User: What chemical problem does this site pose for an antibody?

Reply: The target is 4a-hydroxytetrahydrobiopterin dehydratase, and the site spans a helix, a loop and neighbouring strands. Hydrophobic side chains lie among charged ones and exposed backbone groups, so a binder must cover nonpolar surface while satisfying the polar atoms it buries. All structures and binding outcomes here are computed estimates, not measurements.

User: These are the starting sequences.

Target: MLMNLAEISKRMQRLKGWALEQNSIEKIFEFSSFKRAINFVNQVADIAENKEHHPDMIISYRIVRLSLSTHSEKTVTEKDFEVAEEIDKISL

Antibody: VH: QVQLQQSRAELARPGASVKMSCKASGYSFLTYSIQWVKQRPGQALEWIGYIKAGLGKIKNNQKFKDKATLTADKSSSTAYMQLSSLTSDDSAVYYCARSNNPLDYWGQGTTLTVSS VL: DIVLTQSPAILSVTPGDSVSLSCRASQSVSIYFHWYQQRSHESPRLLITYALAPASGIPSRFSGNGSGTDFTLNINSVETEDFGMYFCQQGNQTPYTFGGGTKLEIK

Structure prediction before any mutation:
Amino acid sequence: MLMNLAEISKRMQRLKGWALEQNSIEKIFEFSSFKRAINFVNQVADIAENKEHHPDMIISYRIVRLSLSTHSEKTVTEKDFEVAEEIDKISL
Amino acid sequence: QVQLQQSRAELARPGASVKMSCKASGYSFLTYSIQWVKQRPGQALEWIGYIKAGLGKIKNNQKFKDKATLTADKSSSTAYMQLSSLTSDDSAVYYCARSNNPLDYWGQGTTLTVSS
Amino acid sequence: DIVLTQSPAILSVTPGDSVSLSCRASQSVSIYFHWYQQRSHESPRLLITYALAPASGIPSRFSGNGSGTDFTLNINSVETEDFGMYFCQQGNQTPYTFGGGTKLEIK
């Protein structure tokens, strides 16, 4: 469940544009329109439901800010990286 | 491919101001921050600050608080740094770099020479 | 401010030698620690992210280890293109800081 430093370092290297904060990994996405941003959010929702692990999402018009953490552990875990990796596969 | 193209070398007088640019391409500008770093010849790198245009967030090293002003133009994917009240101590190469904490792509640097 | 102390200041080696560069932080920087290479007349280049992971495109002869306060960059079988300056950097707390550098030079 808890990840060691080597695992975190390796998983961060595999992600594109995610930043490691103290207790979360975060990424900002920009879209050409509000509707495209919402379509992306819906795809993230599908991933989150399938993985049973949900990001915090802030939608500001064409910008979506995602934050993943494991609240019960108050840090990042394997689940956060699994969801982030699937999100990175979404065709933008 | 990711590229950060910095503006040309500057020659300035003491007391003047200069504004340098850093044009980003090959990635989503708002997804990453732009950080600015100073390097004088034979000296260590000094962190000036960052701008996270996607969050509207700026952080400056306190050493540069009254020296450097960081801005960005989202529509042109360009970050700017203005240096004010120039002195000879400001003569250096200034780099911009893309960051999601590590500085993974660097511009080519802009050389500033301040001479009396 | 977090001070990063690099040692040695200068490391003279023959191509093919294996070397270790040290960087010590004045307080813990957790995993927010990175290594950069700067060849003569070039911009810095990211080598190792988060103490341990090679950046994209970095040869396998480069590796990092450490956590908290003590960090090491290893170069196995130094090649001629490896000569230059090496800097460590912490991104744990602002102001972010760099070490003073280690110059890797040909013996």

H: and L: mark the antibody's heavy and light chains, target residues have no prefix, and numbering is sequential along each chain. What does H:Leu30Ile do?

Reply: H:Leu30, in CDR-H1, rests against Glu30 and Ile63. The change is expected to make little difference. Isoleucine keeps both contacts and adds Ile28, apparently to no advantage, so the starting design remains the running best.

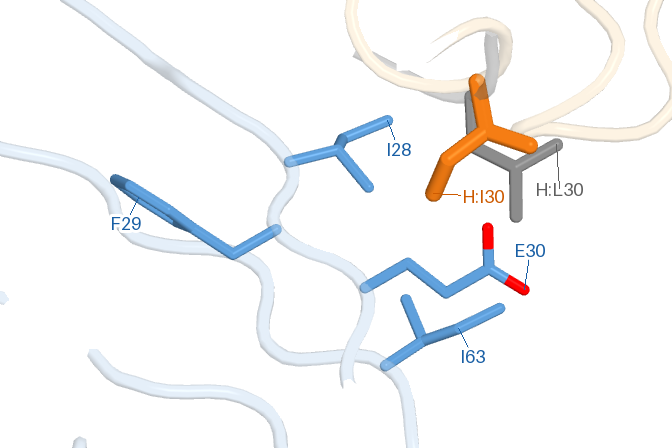
H:Leu30Ile beside Ile28, Phe29, Glu30 and Ile63, with the old side chain gray, the new one orange and target residues blue. The close-ups each come from a single predicted structure, whose polar contacts are dashed; the text follows the consensus of the predictions, so the two can differ.

User: And L:Ile31Leu?

Reply: L:Ile31, in CDR-L1, sits on a hydrophobic patch formed by Leu5, Ile8 and Leu20. Leucine is expected to hurt badly and is dropped. It touches the same residues, so the contacts leave the loss unexplained, though isoleucine's branching near the backbone may fit better.

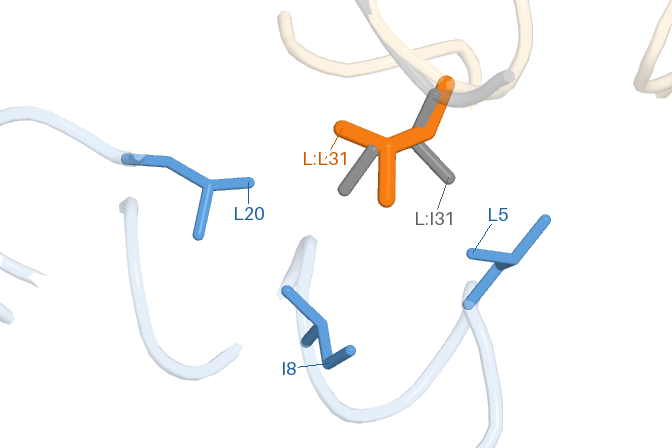
L:Ile31Leu with Leu5, Ile8 and Leu20.

User: What about H:Leu30Glu?

Reply: This puts an acid in place of the leucine against Glu30 and Ile63. It is expected to hurt severely and is discarded. No reliable bound arrangement emerges, but repulsion between the new carboxylate and Glu30 is a plausible cause.

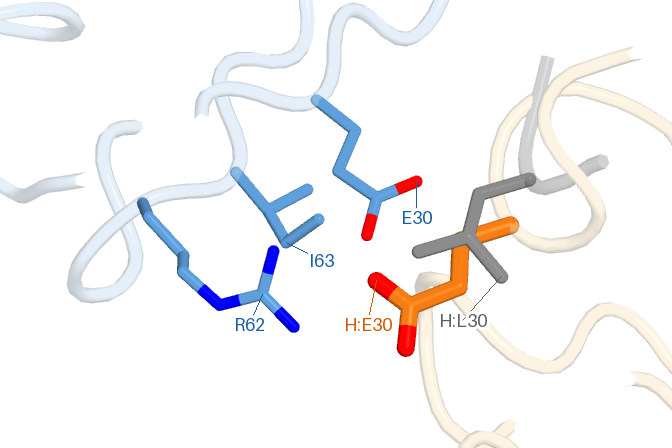
H:Leu30Glu with Glu30, Arg62 and Ile63.

User: How does L:Ile31Asn/L:Pro54Leu fare?

Reply: L:Ile31 covers Leu5, Ile8 and Leu20, while L:Pro54 in CDR-L2 only grazes Gln13. Together the changes are expected to hurt greatly, and neither stays. The backbone of L:Leu54 hydrogen-bonds to Gln13, but asparagine merely brushes Leu5, and the heavy chain loses contacts with Gly17 and Trp18. Uncovering the hydrophobic patch may be responsible, although this step cannot separate the changes.

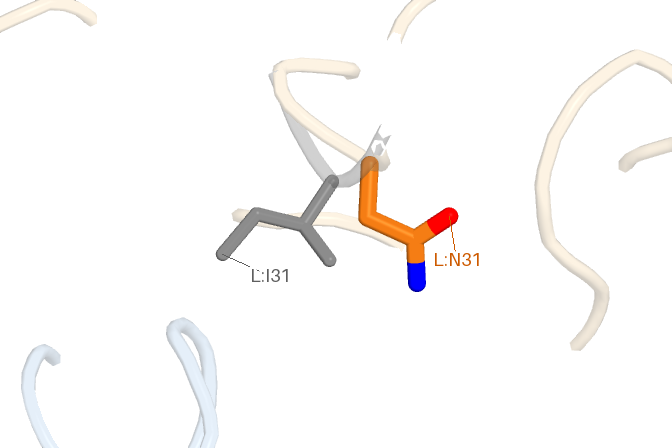
L:Ile31Asn, with the old binder laid onto the new pose and no target residue near enough to draw.

User: What happens with H:Asn100Ser?

Reply: H:Asn100, in CDR-H3, hydrogen-bonds to the backbone of Trp18 and lies against Trp18 and Ala19. Serine is expected to be roughly neutral, so asparagine stays. The shorter side chain only skims Gly17, Trp18 and Ala19, while L:Thr49 gains contact with Gln13. Either that compensates or the lost bond contributes little.

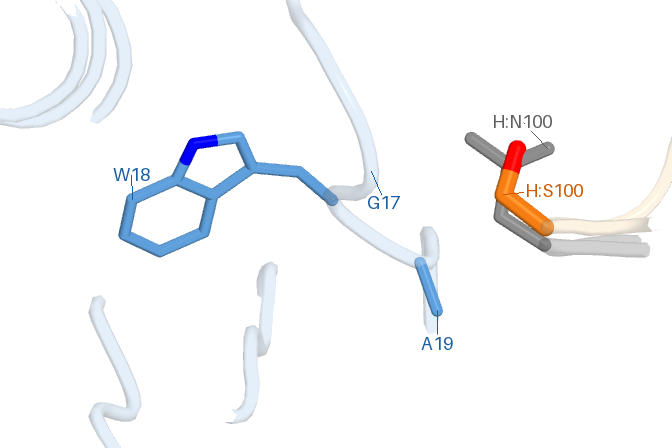
H:Asn100Ser with Gly17, Trp18 and Ala19.

User: And L:Tyr32His/L:Ala53Thr?

Reply: L:Tyr32 rests on Leu20 and hydrogen-bonds to the backbone of Leu20 and Glu21. L:Ala53 touches Ser9 and Gln13, its backbone bonding to Ser9. The pair is expected to help, and both changes enter the running best.

Histidine keeps the Leu20 interactions but loses the Glu21 bond. Threonine hydrogen-bonds to Ser9 and to the backbone of Ser9 and Lys10, and L:Ile31 now reaches Ser9 too. A small hydroxyl side chain plausibly suits this polar stretch of helix, but the credit belongs to the pair.

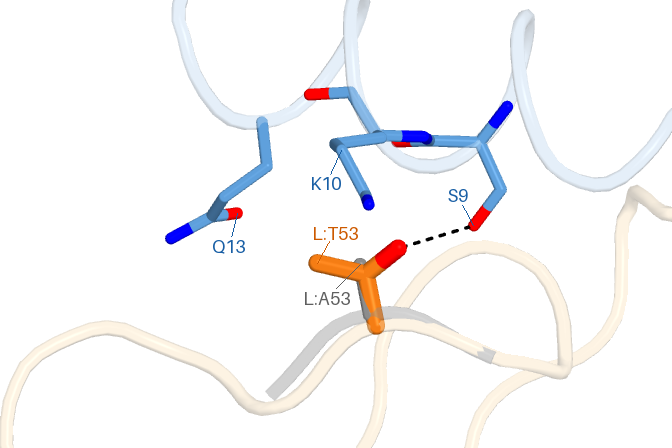
L:Ala53Thr with Ser9, Lys10 and Gln13.

User: What does H:Asn100Ile/L:Thr49Tyr do on that background?

Reply: H:Asn100 bonds to the Trp18 backbone and touches Trp18 and Ala19, while the framework residue L:Thr49 bonds through its own backbone to Ser9. The combination is expected to hurt a great deal and is set aside. The model finds no dependable pose. Isoleucine may bury a backbone group without bonding to it, or tyrosine may crowd the helix.

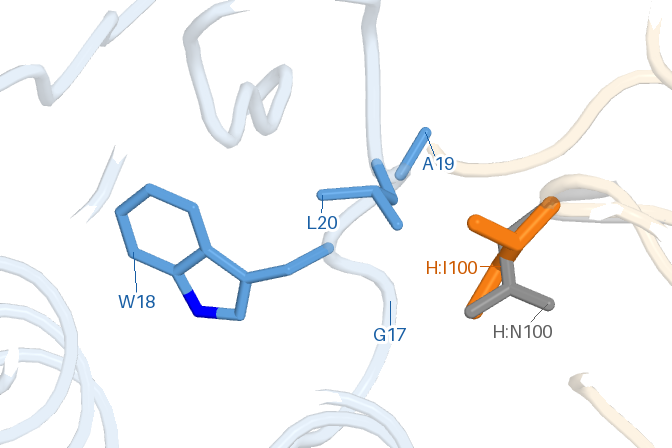
H:Asn100Ile, laid onto the earlier design's pose, with Gly17, Trp18, Ala19 and Leu20.

User: What about L:Thr49His?

Reply: This replaces the threonine whose backbone bonds to Ser9. Histidine is expected to hurt, so threonine remains. The bond fades to a glancing contact. Across the interface, H:Thr31 leaves Gly17 and Lys27, loses its bond to the Ile28 backbone and settles against Ile28 and Phe29, while H:Ser28 bonds to Glu30. A bulky ring here may shift the whole antibody.

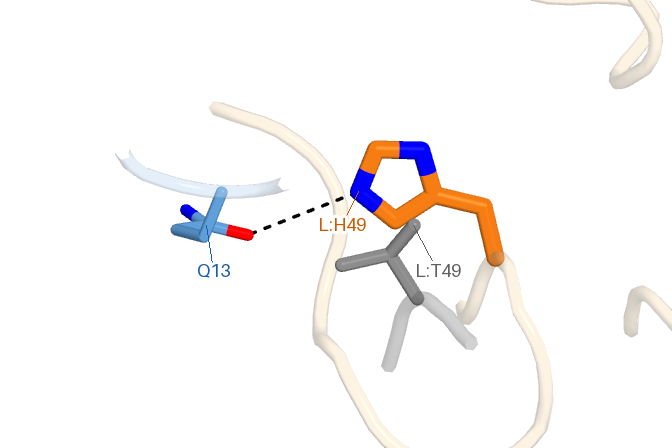
L:Thr49His with Gln13.

User: How does H:Leu30Ala fare?

Reply: It shortens the leucine lying against Glu30 and Ile63. The change is expected to help and joins the running best. Alanine touches only Glu30, and the framework residue H:Lys74 now forms a salt bridge with that glutamate. Removing bulk probably lets the charges meet, which also fits isoleucine bringing no gain and glutamate faring so poorly.

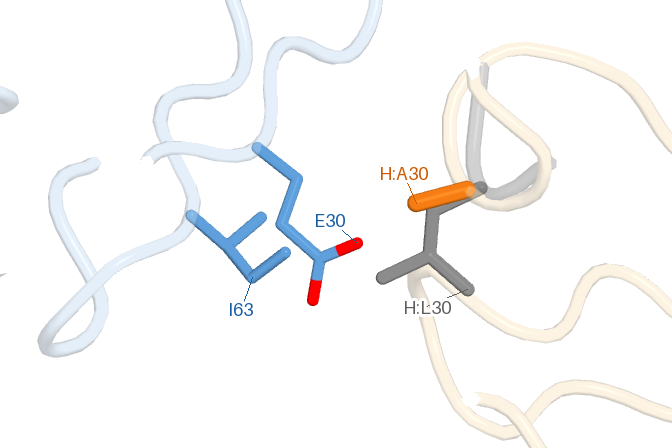
H:Leu30Ala with Glu30 and Ile63.

User: And L:Tyr50Asn?

Reply: L:Tyr50, in CDR-L2, lies across Ser9, Met12 and Leu20. Its backbone bonds to Ser9 and its hydroxyl to the Leu20 backbone. Asparagine is expected to hurt heavily and is not kept. It hardly reaches those residues, and L:Ile31, L:Thr49 and L:Thr53 each lose an interaction with Ser9. The long aromatic side chain seems to bridge helix and loop, steadying its neighbours.

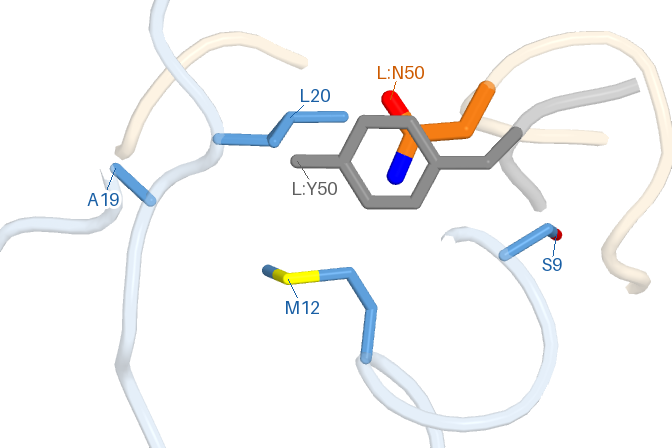
L:Tyr50Asn with Ser9, Met12, Ala19 and Leu20.

User: What happens with L:Thr53Glu?

Reply: L:Thr53 hydrogen-bonds to Ser9 and the backbone of Ser9 and Lys10, and touches Lys10 and Gln13. Glutamate is expected to hurt, leaving the running best as it is. It lies against all three residues, but its only hydrogen bond runs from its backbone to Ser9, and no salt bridge forms with Lys10. Losing the hydroxyl, which can donate a bond to a backbone carbonyl, is the likely cost.

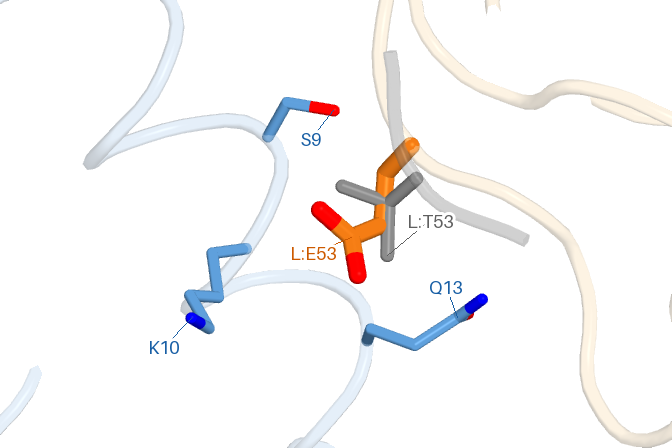
L:Thr53Glu with Ser9, Lys10 and Gln13.

User: What about L:Ile31Ser/L:Tyr50Asn?

Reply: L:Ile31 now covers Leu5, Ile8, Ser9 and Leu20, and L:Tyr50 spans Ser9, Met12 and Leu20. Replacing both is expected to hurt sharply, so neither change is carried forward. Serine keeps only Leu5, asparagine makes faint contacts, and L:Thr49 and L:Thr53 lose bonds to Ser9. Small polar residues probably leave the hydrophobic surface uncovered. Since L:Tyr50Asn is so costly alone, serine's share is unclear.

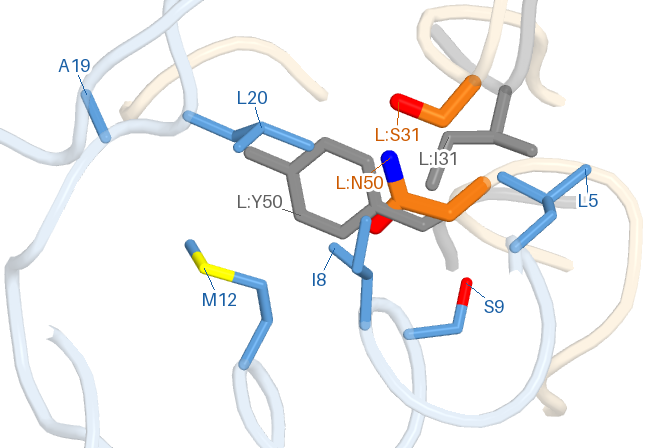
L:Ile31Ser/L:Tyr50Asn with Leu5, Ile8, Ser9, Met12, Ala19 and Leu20.

User: What does H:Tyr32Phe do?

Reply: H:Tyr32, in CDR-H1, rests on Gly17 and hydrogen-bonds to its backbone. Removing the hydroxyl is expected to hurt, and tyrosine is retained. The ring still touches Gly17, but the bond is gone and H:Thr31 slides toward Phe29, as it does with L:Thr49His. The hydroxyl appears to hold this loop in register.

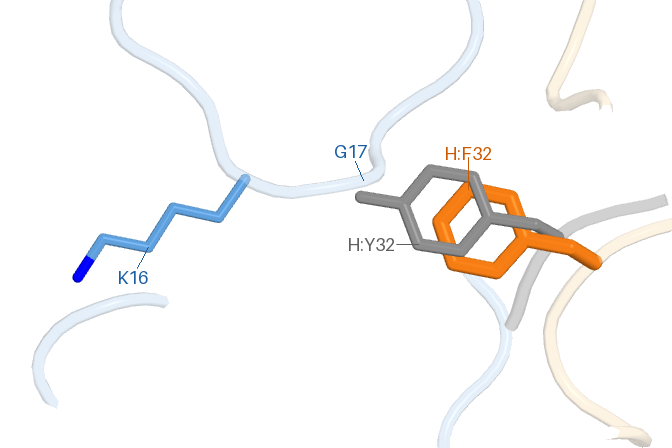
H:Tyr32Phe with Lys16 and Gly17.

User: And H:Thr31Pro?

Reply: H:Thr31 touches Gly17 and Lys27 and bonds to the backbone of Ile28. Proline is expected to hurt greatly and is passed over. It keeps only Lys27, and H:Ala30 comes away from Glu30. Proline has no hydroxyl to offer the strand, and its rigid ring may also reshape the loop.

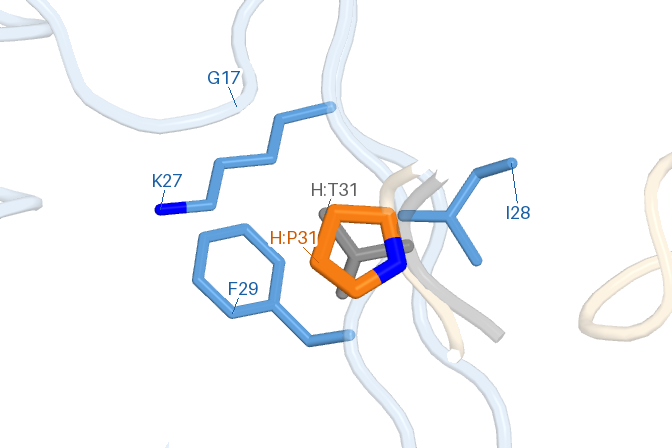
H:Thr31Pro with Gly17, Lys27, Ile28 and Phe29.

User: How does H:Tyr32Lys/L:Tyr50Phe fare?

Reply: H:Tyr32 rests on Gly17, L:Tyr50 on Ser9, Met12 and Leu20, and each hydroxyl bonds to the target's backbone. This step is expected to hurt badly, so both tyrosines stay. Lysine scarcely reaches Gly17, and phenylalanine keeps Met12 and Leu20 but makes no hydrogen bonds. H:Thr31 shifts again and H:Ala30 loses Glu30. Giving up both anchors may be the cause, though their separate costs are unknown.

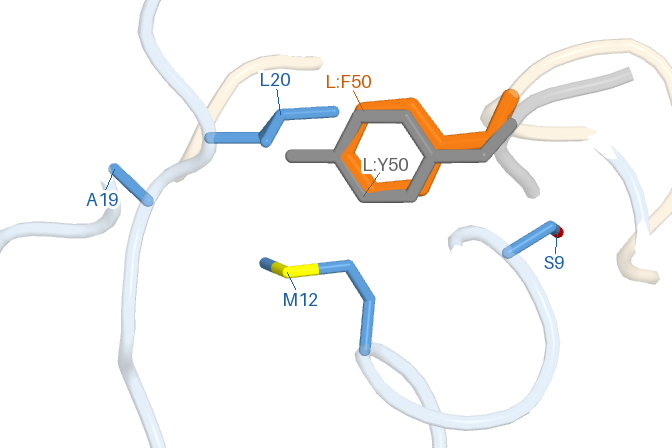
L:Tyr50Phe with Ser9, Met12, Ala19 and Leu20.

User: What about L:Leu52Ile?

Reply: L:Leu52, in CDR-L2, lies against Ala6 and Ser9 in the running best. Isoleucine is expected neither to help nor to hurt appreciably, and is not adopted. It adds contact with Lys10, and the backbone of L:Pro54 bonds to Gln13, while L:Thr49 loses its Ser9 bond. These shifts may simply cancel.

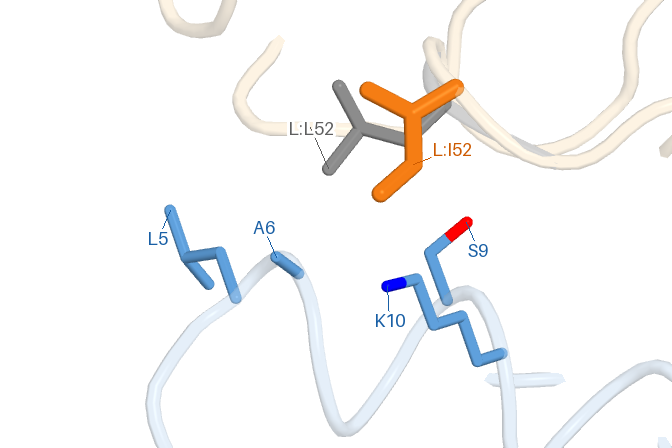
L:Leu52Ile with Leu5, Ala6, Ser9 and Lys10.

User: And L:Leu52Phe?

Reply: Here an aromatic ring replaces the leucine against Ala6 and Ser9. It is expected to help and becomes part of the running best. Phenylalanine keeps both contacts and extends to Leu5, while L:His32 gains a bond to the Glu21 backbone. The broader side chain probably covers more of the helix's nonpolar face than leucine or isoleucine does.

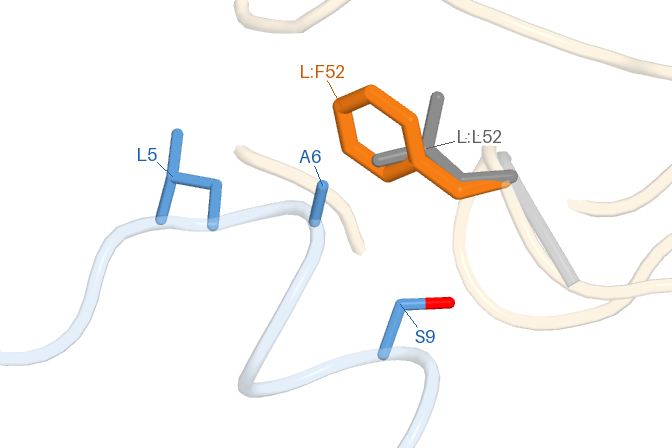
L:Leu52Phe with Leu5, Ala6 and Ser9.

User: Which design is best overall?

Reply: The one carrying H:Leu30Ala/L:Tyr32His/L:Leu52Phe/L:Ala53Thr. It is predicted to bind much better than the starting antibody, and its interface is modelled with confidence.

Final design: VH: QVQLQQSRAELARPGASVKMSCKASGYSFATYSIQWVKQRPGQALEWIGYIKAGLGKIKNNQKFKDKATLTADKSSSTAYMQLSSLTSDDSAVYYCARSNNPLDYWGQGTTLTVSS VL: DIVLTQSPAILSVTPGDSVSLSCRASQSVSIHFHWYQQRSHESPRLLITYAFTPASGIPSRFSGNGSGTDFTLNINSVETEDFGMYFCQQGNQTPYTFGGGTKLEIK

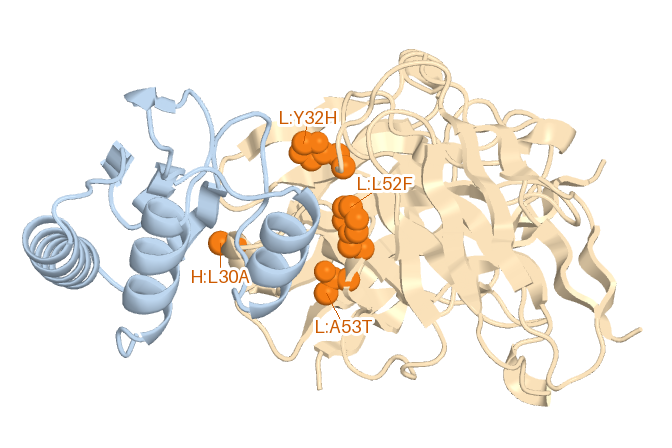
The whole final complex, with the target pale blue, the binder pale orange and the side chains that differ from the start as orange spheres.

User: So what does this target want from a binder?

Reply: The predictions favor hydrophobic cover over Leu5, Ala6, Ile8, Met12 and Leu20, supplied by L:Ile31, L:Tyr50 and L:Phe52. Shape seems to matter, since even leucine is a poor substitute for L:Ile31.

Around that patch, they favor side chains that hydrogen-bond to the target's backbone: L:Thr53 at Ser9 and Lys10, H:Tyr32 at Gly17, H:Thr31 at Ile28, and L:Tyr50 at Leu20. L:His32 bonds at Leu20 and Glu21, although its benefit is not isolated. Beside Glu30, they favor a small residue such as H:Ala30, which seems to leave room for the H:Lys74 salt bridge. At H:100, either asparagine or serine serves.

They disfavor acids at H:30 and L:53, proline at H:31, bulky rings at L:49, removal of the H:Tyr32 hydroxyl, and small polar residues in place of the hydrophobic cover.